The target is a DUF2911 family protein from Chitinophagaceae.

Target sequence: MKKIAAFCTMLLASGMMLQAQETKKEAPKSPAASAKNAIAEVNYSQPSKRGREIFGKLVPYGEVWRTGANMSTDLTVKTDVMFGGQELKAGTYAVFTIPGEQEWTVILNSQPKQKGASEYEENKDKNVLEVKAPVEHTKTVQEKFTISFVKDNMVFSWDNVRVPVQLKKK

Starting binder sequence: MAKLEFKKGYINLYYKDEKGKPRLLQYMAQEITDKSYDLVFDIALKHGIKKKKIYRVLQNAFSDGDD

All structures and outcomes here are computed rather than measured, with each effect drawn from a comparison of predicted interfaces.

Q: What does Lys35Glu, in the binder's first helix, do to the starting design?

A: It is expected to hurt. Lys35 has no consistent contact with the target, yet with its charge reversed the binder can no longer be placed with confidence. No direct contact explains this, and the starting sequence remains the working design.

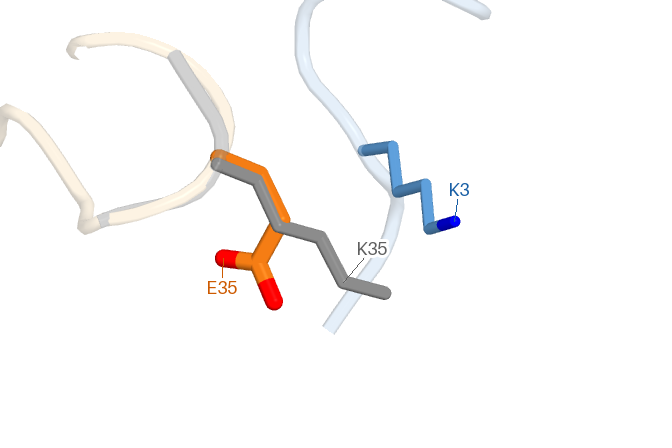
Lys35Glu and target Lys3, with the old side chain in gray, the new one in orange and the target residue in blue. In every panel, a dashed line is a polar contact in that particular model; the text goes by what most predictions agree on, which may be fewer bonds.

Q: How does Leu25Phe, in the binder's third strand, fare?

A: Predicted affinity is lower. Leu25 does not steadily touch the target, and the design with the larger aromatic side chain has no reliable docked position. The ring might disturb the binder's own packing, but the contacts leave the cause open.

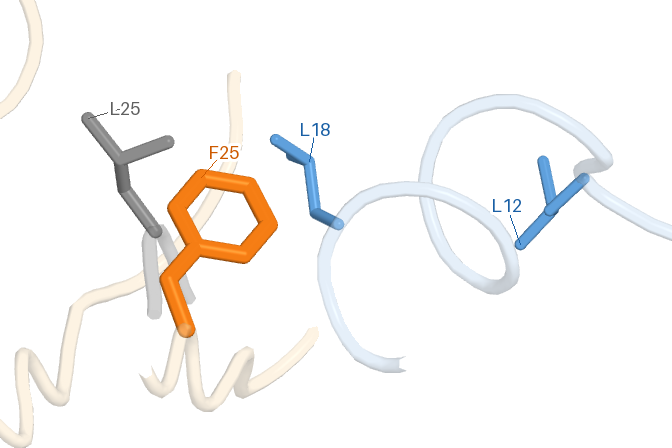
Leu25Phe, shown with target Leu12 and Leu18.

Q: What happens with Ala29Gly, in the loop after that strand?

A: This mutation is predicted to improve binding greatly. Alanine and glycine both only graze target Arg52, but the binder repositions. Its Gln30 gains hydrogen bonds to target Ser30 and, through its backbone, Arg50, while its Ile32 backbone bonds to target Arg52. Some contacts go, including the salt bridge from binder Asp34 to target Lys57. Glycine allows backbone shapes that alanine disfavors, which may let the loop fit better. Ala29Gly is carried into the working design.

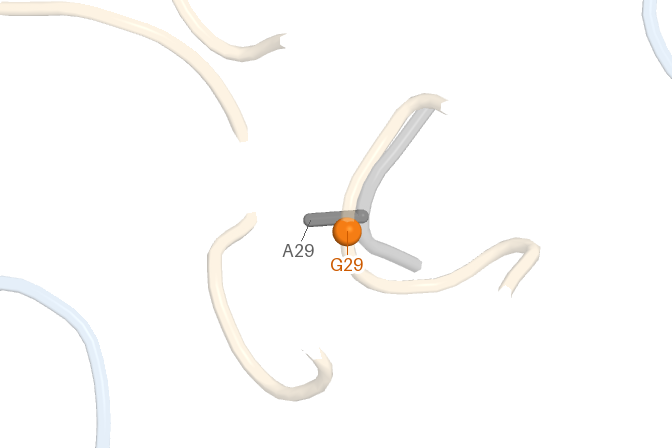
Ala29Gly, with the old binder laid onto the new pose and no target residue near enough to draw.

Q: What is the effect of Asp34Asn, in the first helix?

A: It is predicted to impair binding. Binder Asp34 rests against target Arg52 and Lys57, hydrogen-bonds to the Glu53 backbone, and bonds to Lys57 through its own backbone. Asparagine, similar in size but neutral, keeps the Arg52 and Glu53 contacts and loses Lys57 as the binder moves. A negative charge probably suits this spot between positive side chains.

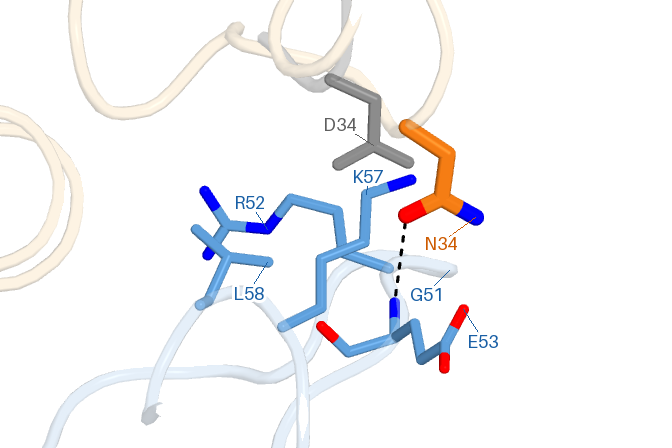
Asp34Asn among target Arg52, Glu53 and Lys57.

Q: And Asp34Glu, at the same position?

A: Predicted affinity is much lower. Glutamate keeps the charge but reaches farther, lying against target Glu53 and Lys57 without aspartate's hydrogen bonds or its packing on target Arg52. Pressing against the negative Glu53 may add a penalty. Together, the two mutations suggest that both the short reach and the charge of aspartate matter.

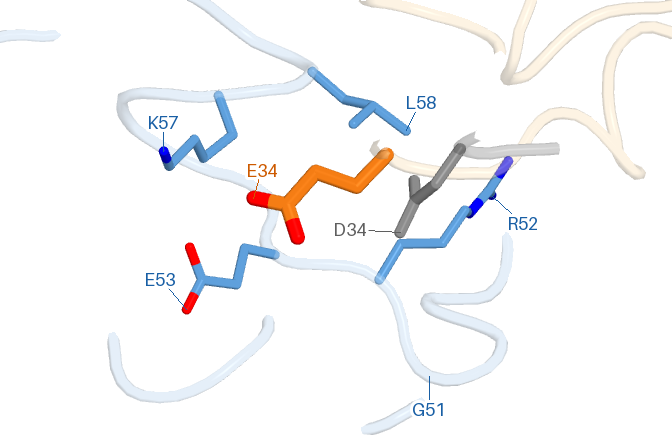
Asp34Glu with target Arg52, Glu53 and Lys57.

Q: What does Glu31Leu do in the loop leading to the first helix?

A: It is expected to hurt considerably. Binder Glu31 only brushes target Lys25, Ala27 and Arg50, and leucine finds no lasting partner. The binder shifts, and its Gln30 comes off target Pro28. Glutamate may offer a loose attraction to this positively charged patch that a hydrophobic side chain cannot.

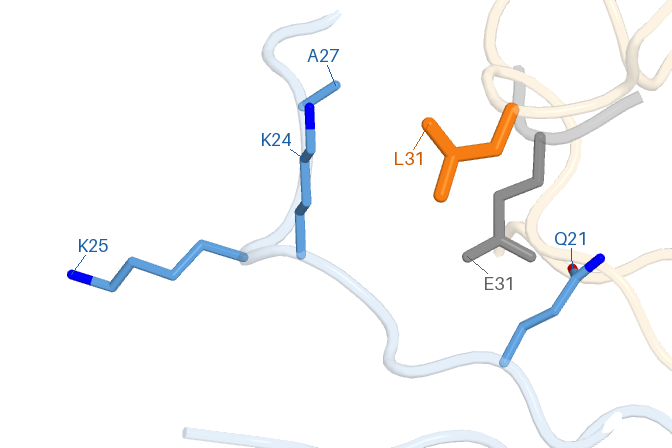
Glu31Leu beside target Gln21, Lys24, Lys25 and Ala27.

Q: How does the design respond to Tyr37Ile, in the first helix?

A: Its predicted affinity is far lower. Binder Tyr37 lies against target Lys57 and Leu58 and hydrogen-bonds to the Lys57 backbone. With isoleucine, no dependable arrangement of the complex emerges. The shorter, branched side chain has neither ring nor hydroxyl, so it probably cannot supply the same mix of packing and polar contact.

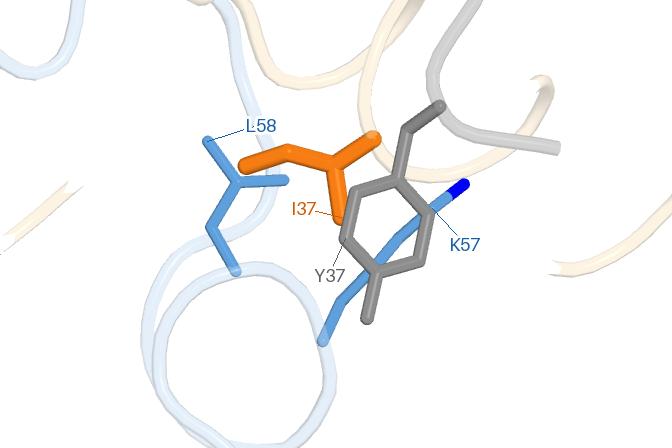
Tyr37Ile laid onto the earlier design's pose, with target Lys57 and Leu58.

Q: What follows from Gln30Ala, next to Gly29 in the binder's loop?

A: The mutation is predicted to impair binding severely. Alanine still touches target Pro28 and keeps the backbone hydrogen bond to target Arg50, but glutamine's bond to target Ser30 disappears and the binder moves. A methyl group cannot hydrogen-bond, which suggests that the amide helps hold the loop in place.

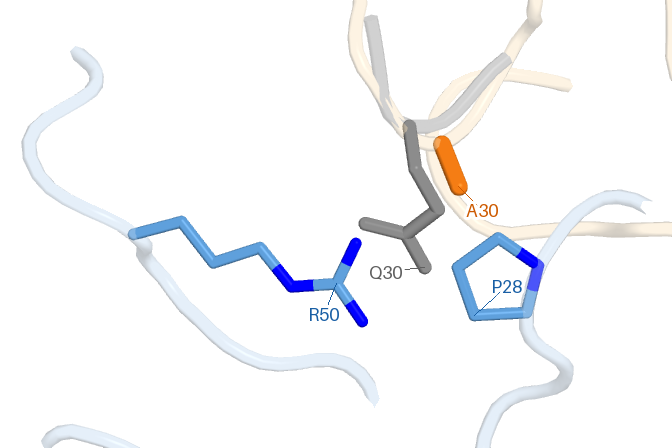
Gln30Ala near target Pro28 and Arg50, with the old binder laid onto the new pose.

Q: What about Asp64Asn, in the binder's C-terminal loop?

A: Predicted affinity falls sharply. Binder Asp64 nestles against target Lys29, Ser30 and Asn70, hydrogen-bonding to the Ser30 backbone and to Asn70. Asparagine gives all of this up and touches target Arg66 instead. Both carboxylate oxygens can accept hydrogen bonds, so replacing one with a donor and removing the charge near a lysine plausibly spoils the fit.

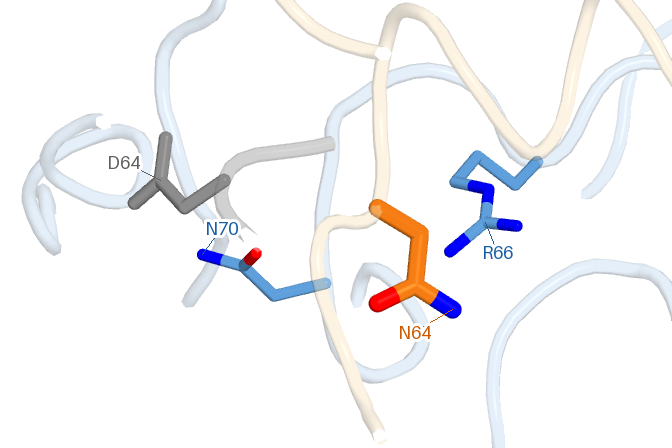
Asp64Asn with target Arg66 and Asn70, the old binder superimposed on the new pose.

Q: How does Gln30Trp fare in the loop before the first helix?

A: It is expected to hurt badly. Tryptophan covers target Pro28 and Arg50 and retains the backbone bond to Arg50, but like alanine it lacks the bond to target Ser30. The binder also shifts, taking its Gln59 away from target Val64 and Trp65. The added bulk apparently does not make up for those losses.

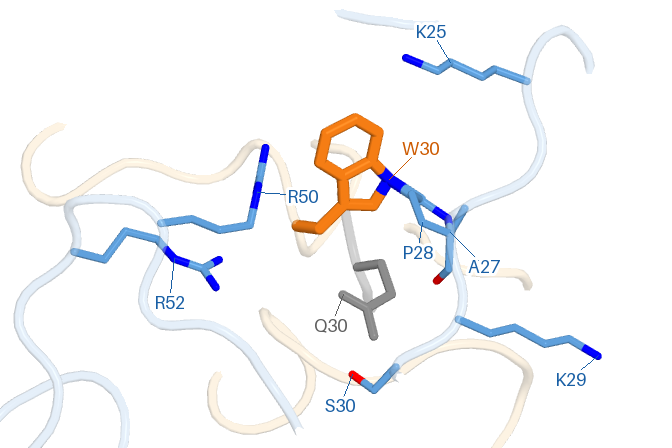
Gln30Trp among target Pro28, Ser30, Arg50 and Arg52.

Q: What does Gln59Trp do in the binder's second helix?

A: It is predicted to impair binding greatly. Binder Gln59 hydrogen-bonds to the backbone of target Val64 and leans on target Trp65. With tryptophan the binder's placement becomes uncertain, so no new contacts can be trusted. A slim, flexible amide may fit beside this backbone where a rigid double ring cannot.

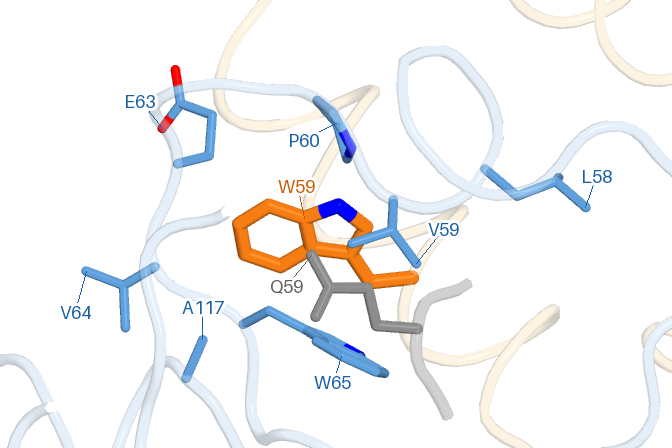
Gln59Trp with target Pro60, Glu63, Val64 and Trp65.

Q: What is the result of Tyr55Asp, one turn earlier in that helix?

A: Predicted affinity is much lower. Binder Tyr55 sits against target Pro60 and Glu63, whereas the aspartate design finds no convincing way to dock. Aspartate removes the broad ring and would bring a negative charge near Glu63, and either change could contribute.

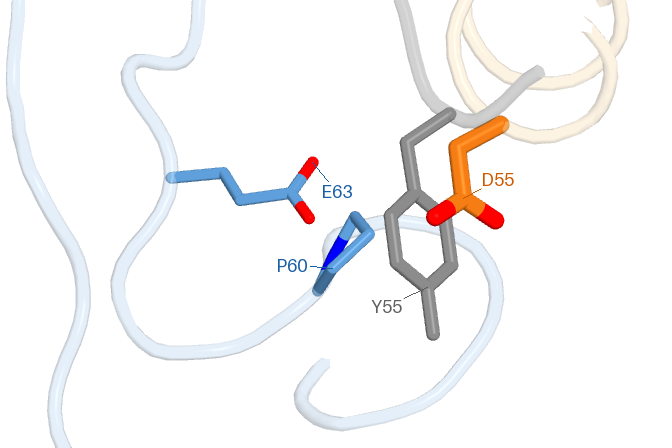
Tyr55Asp beside target Pro60 and Glu63.

Q: How does Tyr27Val, in the third strand, affect the design?

A: It is expected to hurt a great deal. Binder Tyr27 reaches target Met17 and Gln21, while valine makes no stable contact. As the binder resettles, hydrogen bonds elsewhere are lost, including that from its Gln30 to target Ser30. The large ring may help set the binder's orientation.

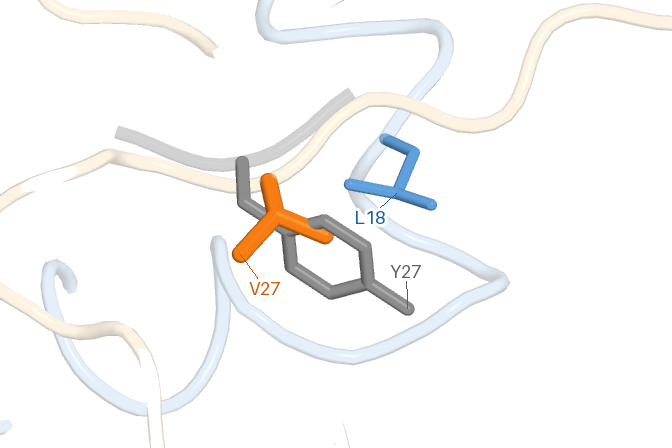
Tyr27Val and target Leu18, with the old binder laid onto the new pose.

Q: What happens with Ser36Glu, in the first helix?

A: Predicted affinity is higher. Neither serine nor glutamate steadily contacts the target, so the effect appears indirect. In the adjusted complex, the backbones of binder Gly29 and Gln30 bond to target Arg52, and binder Glu31 meets target Pro28. Among the losses are the contacts of binder Ile32 and Phe62 with Arg52. The contacts do not show why glutamate prompts this exchange. Ser36Glu joins Ala29Gly in the working design.

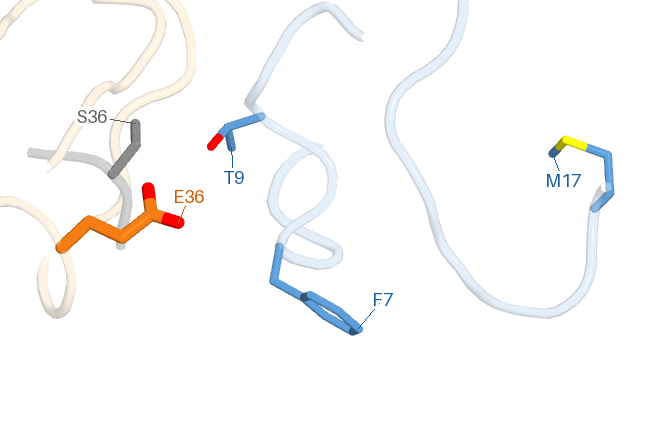
Ser36Glu, shown with target Phe7, Thr9 and Met17.

Q: What does Tyr55Arg, in the second helix, do to this working design?

A: It is predicted to impair binding substantially. Arginine still touches target Pro60 and trades tyrosine's packing on target Glu63 for a salt bridge, while binder Gln59 loses its bond to the target's Val64 backbone. Since both a negative and a positive replacement fare poorly, the aromatic ring probably matters more here than charge pairing.

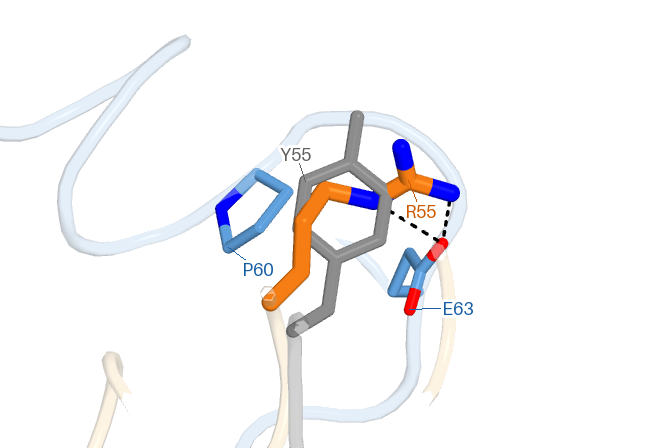
Tyr55Arg beside target Pro60 and Glu63.

Q: What about Gln30Arg, in the loop before the first helix?

A: Predicted affinity is far lower. By now binder Gln30 hydrogen-bonds through its side chain to both Ser30 and Arg50 of the target. Arginine keeps the Ser30 bond, the backbone bonds and the packing on target Pro28, but replaces the side-chain bond to Arg50 with a nearby like charge. Bonding to Ser30 is therefore not enough, and the alanine, tryptophan and arginine results together point to a neutral, polar side chain of moderate size.

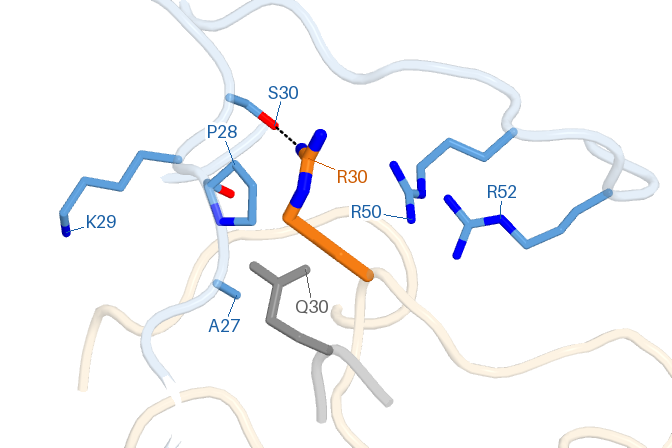
Gln30Arg among target Pro28, Ser30, Arg50 and Arg52.

Q: How does Phe62Asn, at the end of the second helix, fare?

A: It is expected to hurt. Binder Phe62 occupies a hydrophobic patch formed by target Pro47, Ile54, Leu58, Val59 and Trp158. Of these, asparagine touches only Pro47, though it keeps the backbone bond to target Ser30 and adds a hydrogen bond to target Arg52. That polar gain seems too small to replace the ring's nonpolar packing.

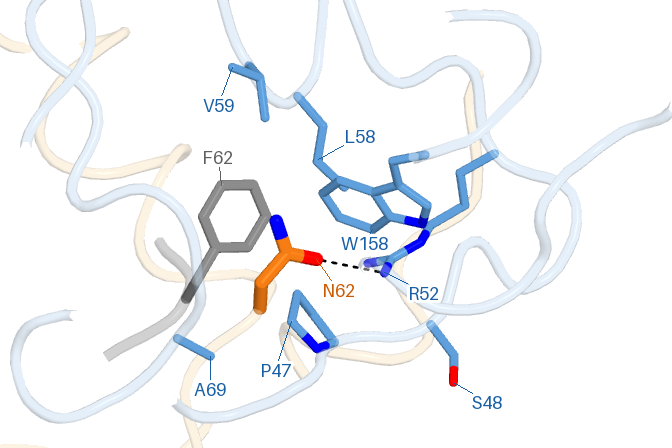
Phe62Asn with target Pro47, Arg52, Leu58, Val59 and Trp158.

Q: What is the effect of Ser63Phe, in the loop just after that helix?

A: The mutation is predicted to impair binding greatly. Binder Ser63 hydrogen-bonds to target Arg66. Phenylalanine instead packs broadly against target Pro47, Val59, Trp65, Arg66, Ala69 and Trp158, and its backbone bonds to that of target Asn70. The binder moves, however, separating its Gly29 from target Arg52 and its Gln30 from target Pro28 and Ser30. The new ring may compete for the patch that binder Phe62 uses, gaining local contact at the expense of the other loop.

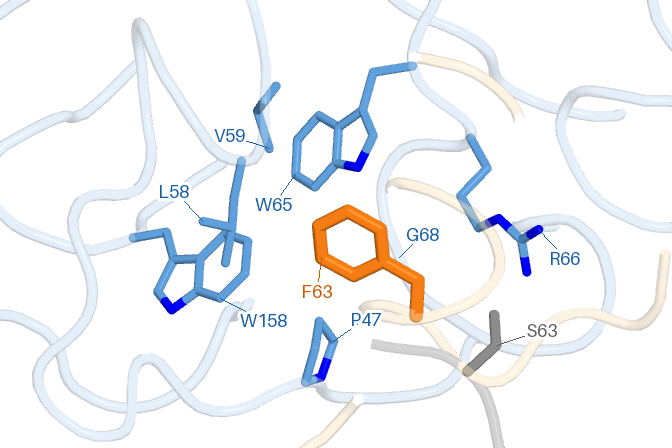
Ser63Phe among target Pro47, Val59, Trp65, Arg66 and Trp158.

Q: Which design is best overall?

A: It is Ala29Gly/Ser36Glu, which has much higher predicted affinity than the starting design and a confidently modelled interface.

Final binder sequence: MAKLEFKKGYINLYYKDEKGKPRLLQYMGQEITDKEYDLVFDIALKHGIKKKKIYRVLQNAFSDGDD

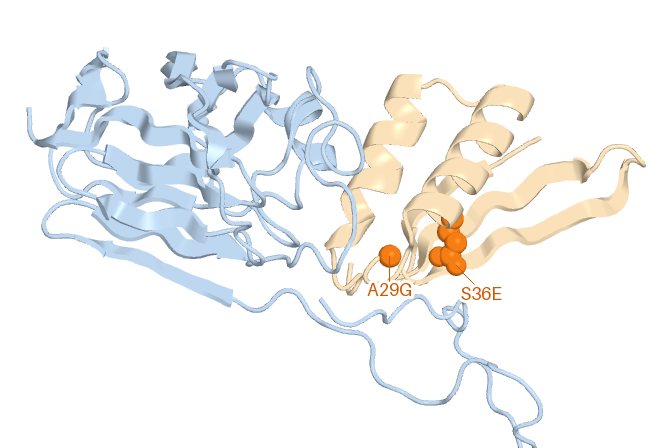
The whole final complex, with the target in pale blue, the binder in pale orange and the Ala29Gly/Ser36Glu positions as orange spheres.

Q: What does this target want from a binder?

A: The predictions favor a binder that fits the target's loops with well-placed hydrogen bonds and aromatic rings. The preferred rings are binder Phe62 on the hydrophobic patch around target Leu58 and Trp158, binder Tyr37 against target Lys57 and Leu58, and binder Tyr55 against target Pro60 and Glu63.

Among the binder's polar positions, they favor glutamine at 30 for target Ser30 and Arg50, glutamine at 59 for the target's Val64 backbone, and a small serine at 63 for target Arg66. Short, negative aspartate is preferred at 34, beside target Arg52 and Lys57, and at 64, beside target Ser30 and Asn70. Binder Gly29 and Glu36 appear to help indirectly, by changing how the loop around binder position 30 sits.

The predictions argue against replacing those rings, including binder Tyr27, adding aromatic bulk at binder positions 25, 30, 59 or 63, removing the negative charge at 31, 34 or 64, lengthening Asp34, reversing the charge of Lys35, or placing a positive side chain next to target Arg50. A new salt bridge or extra packing is not expected to help if it unsettles the rest of the interface.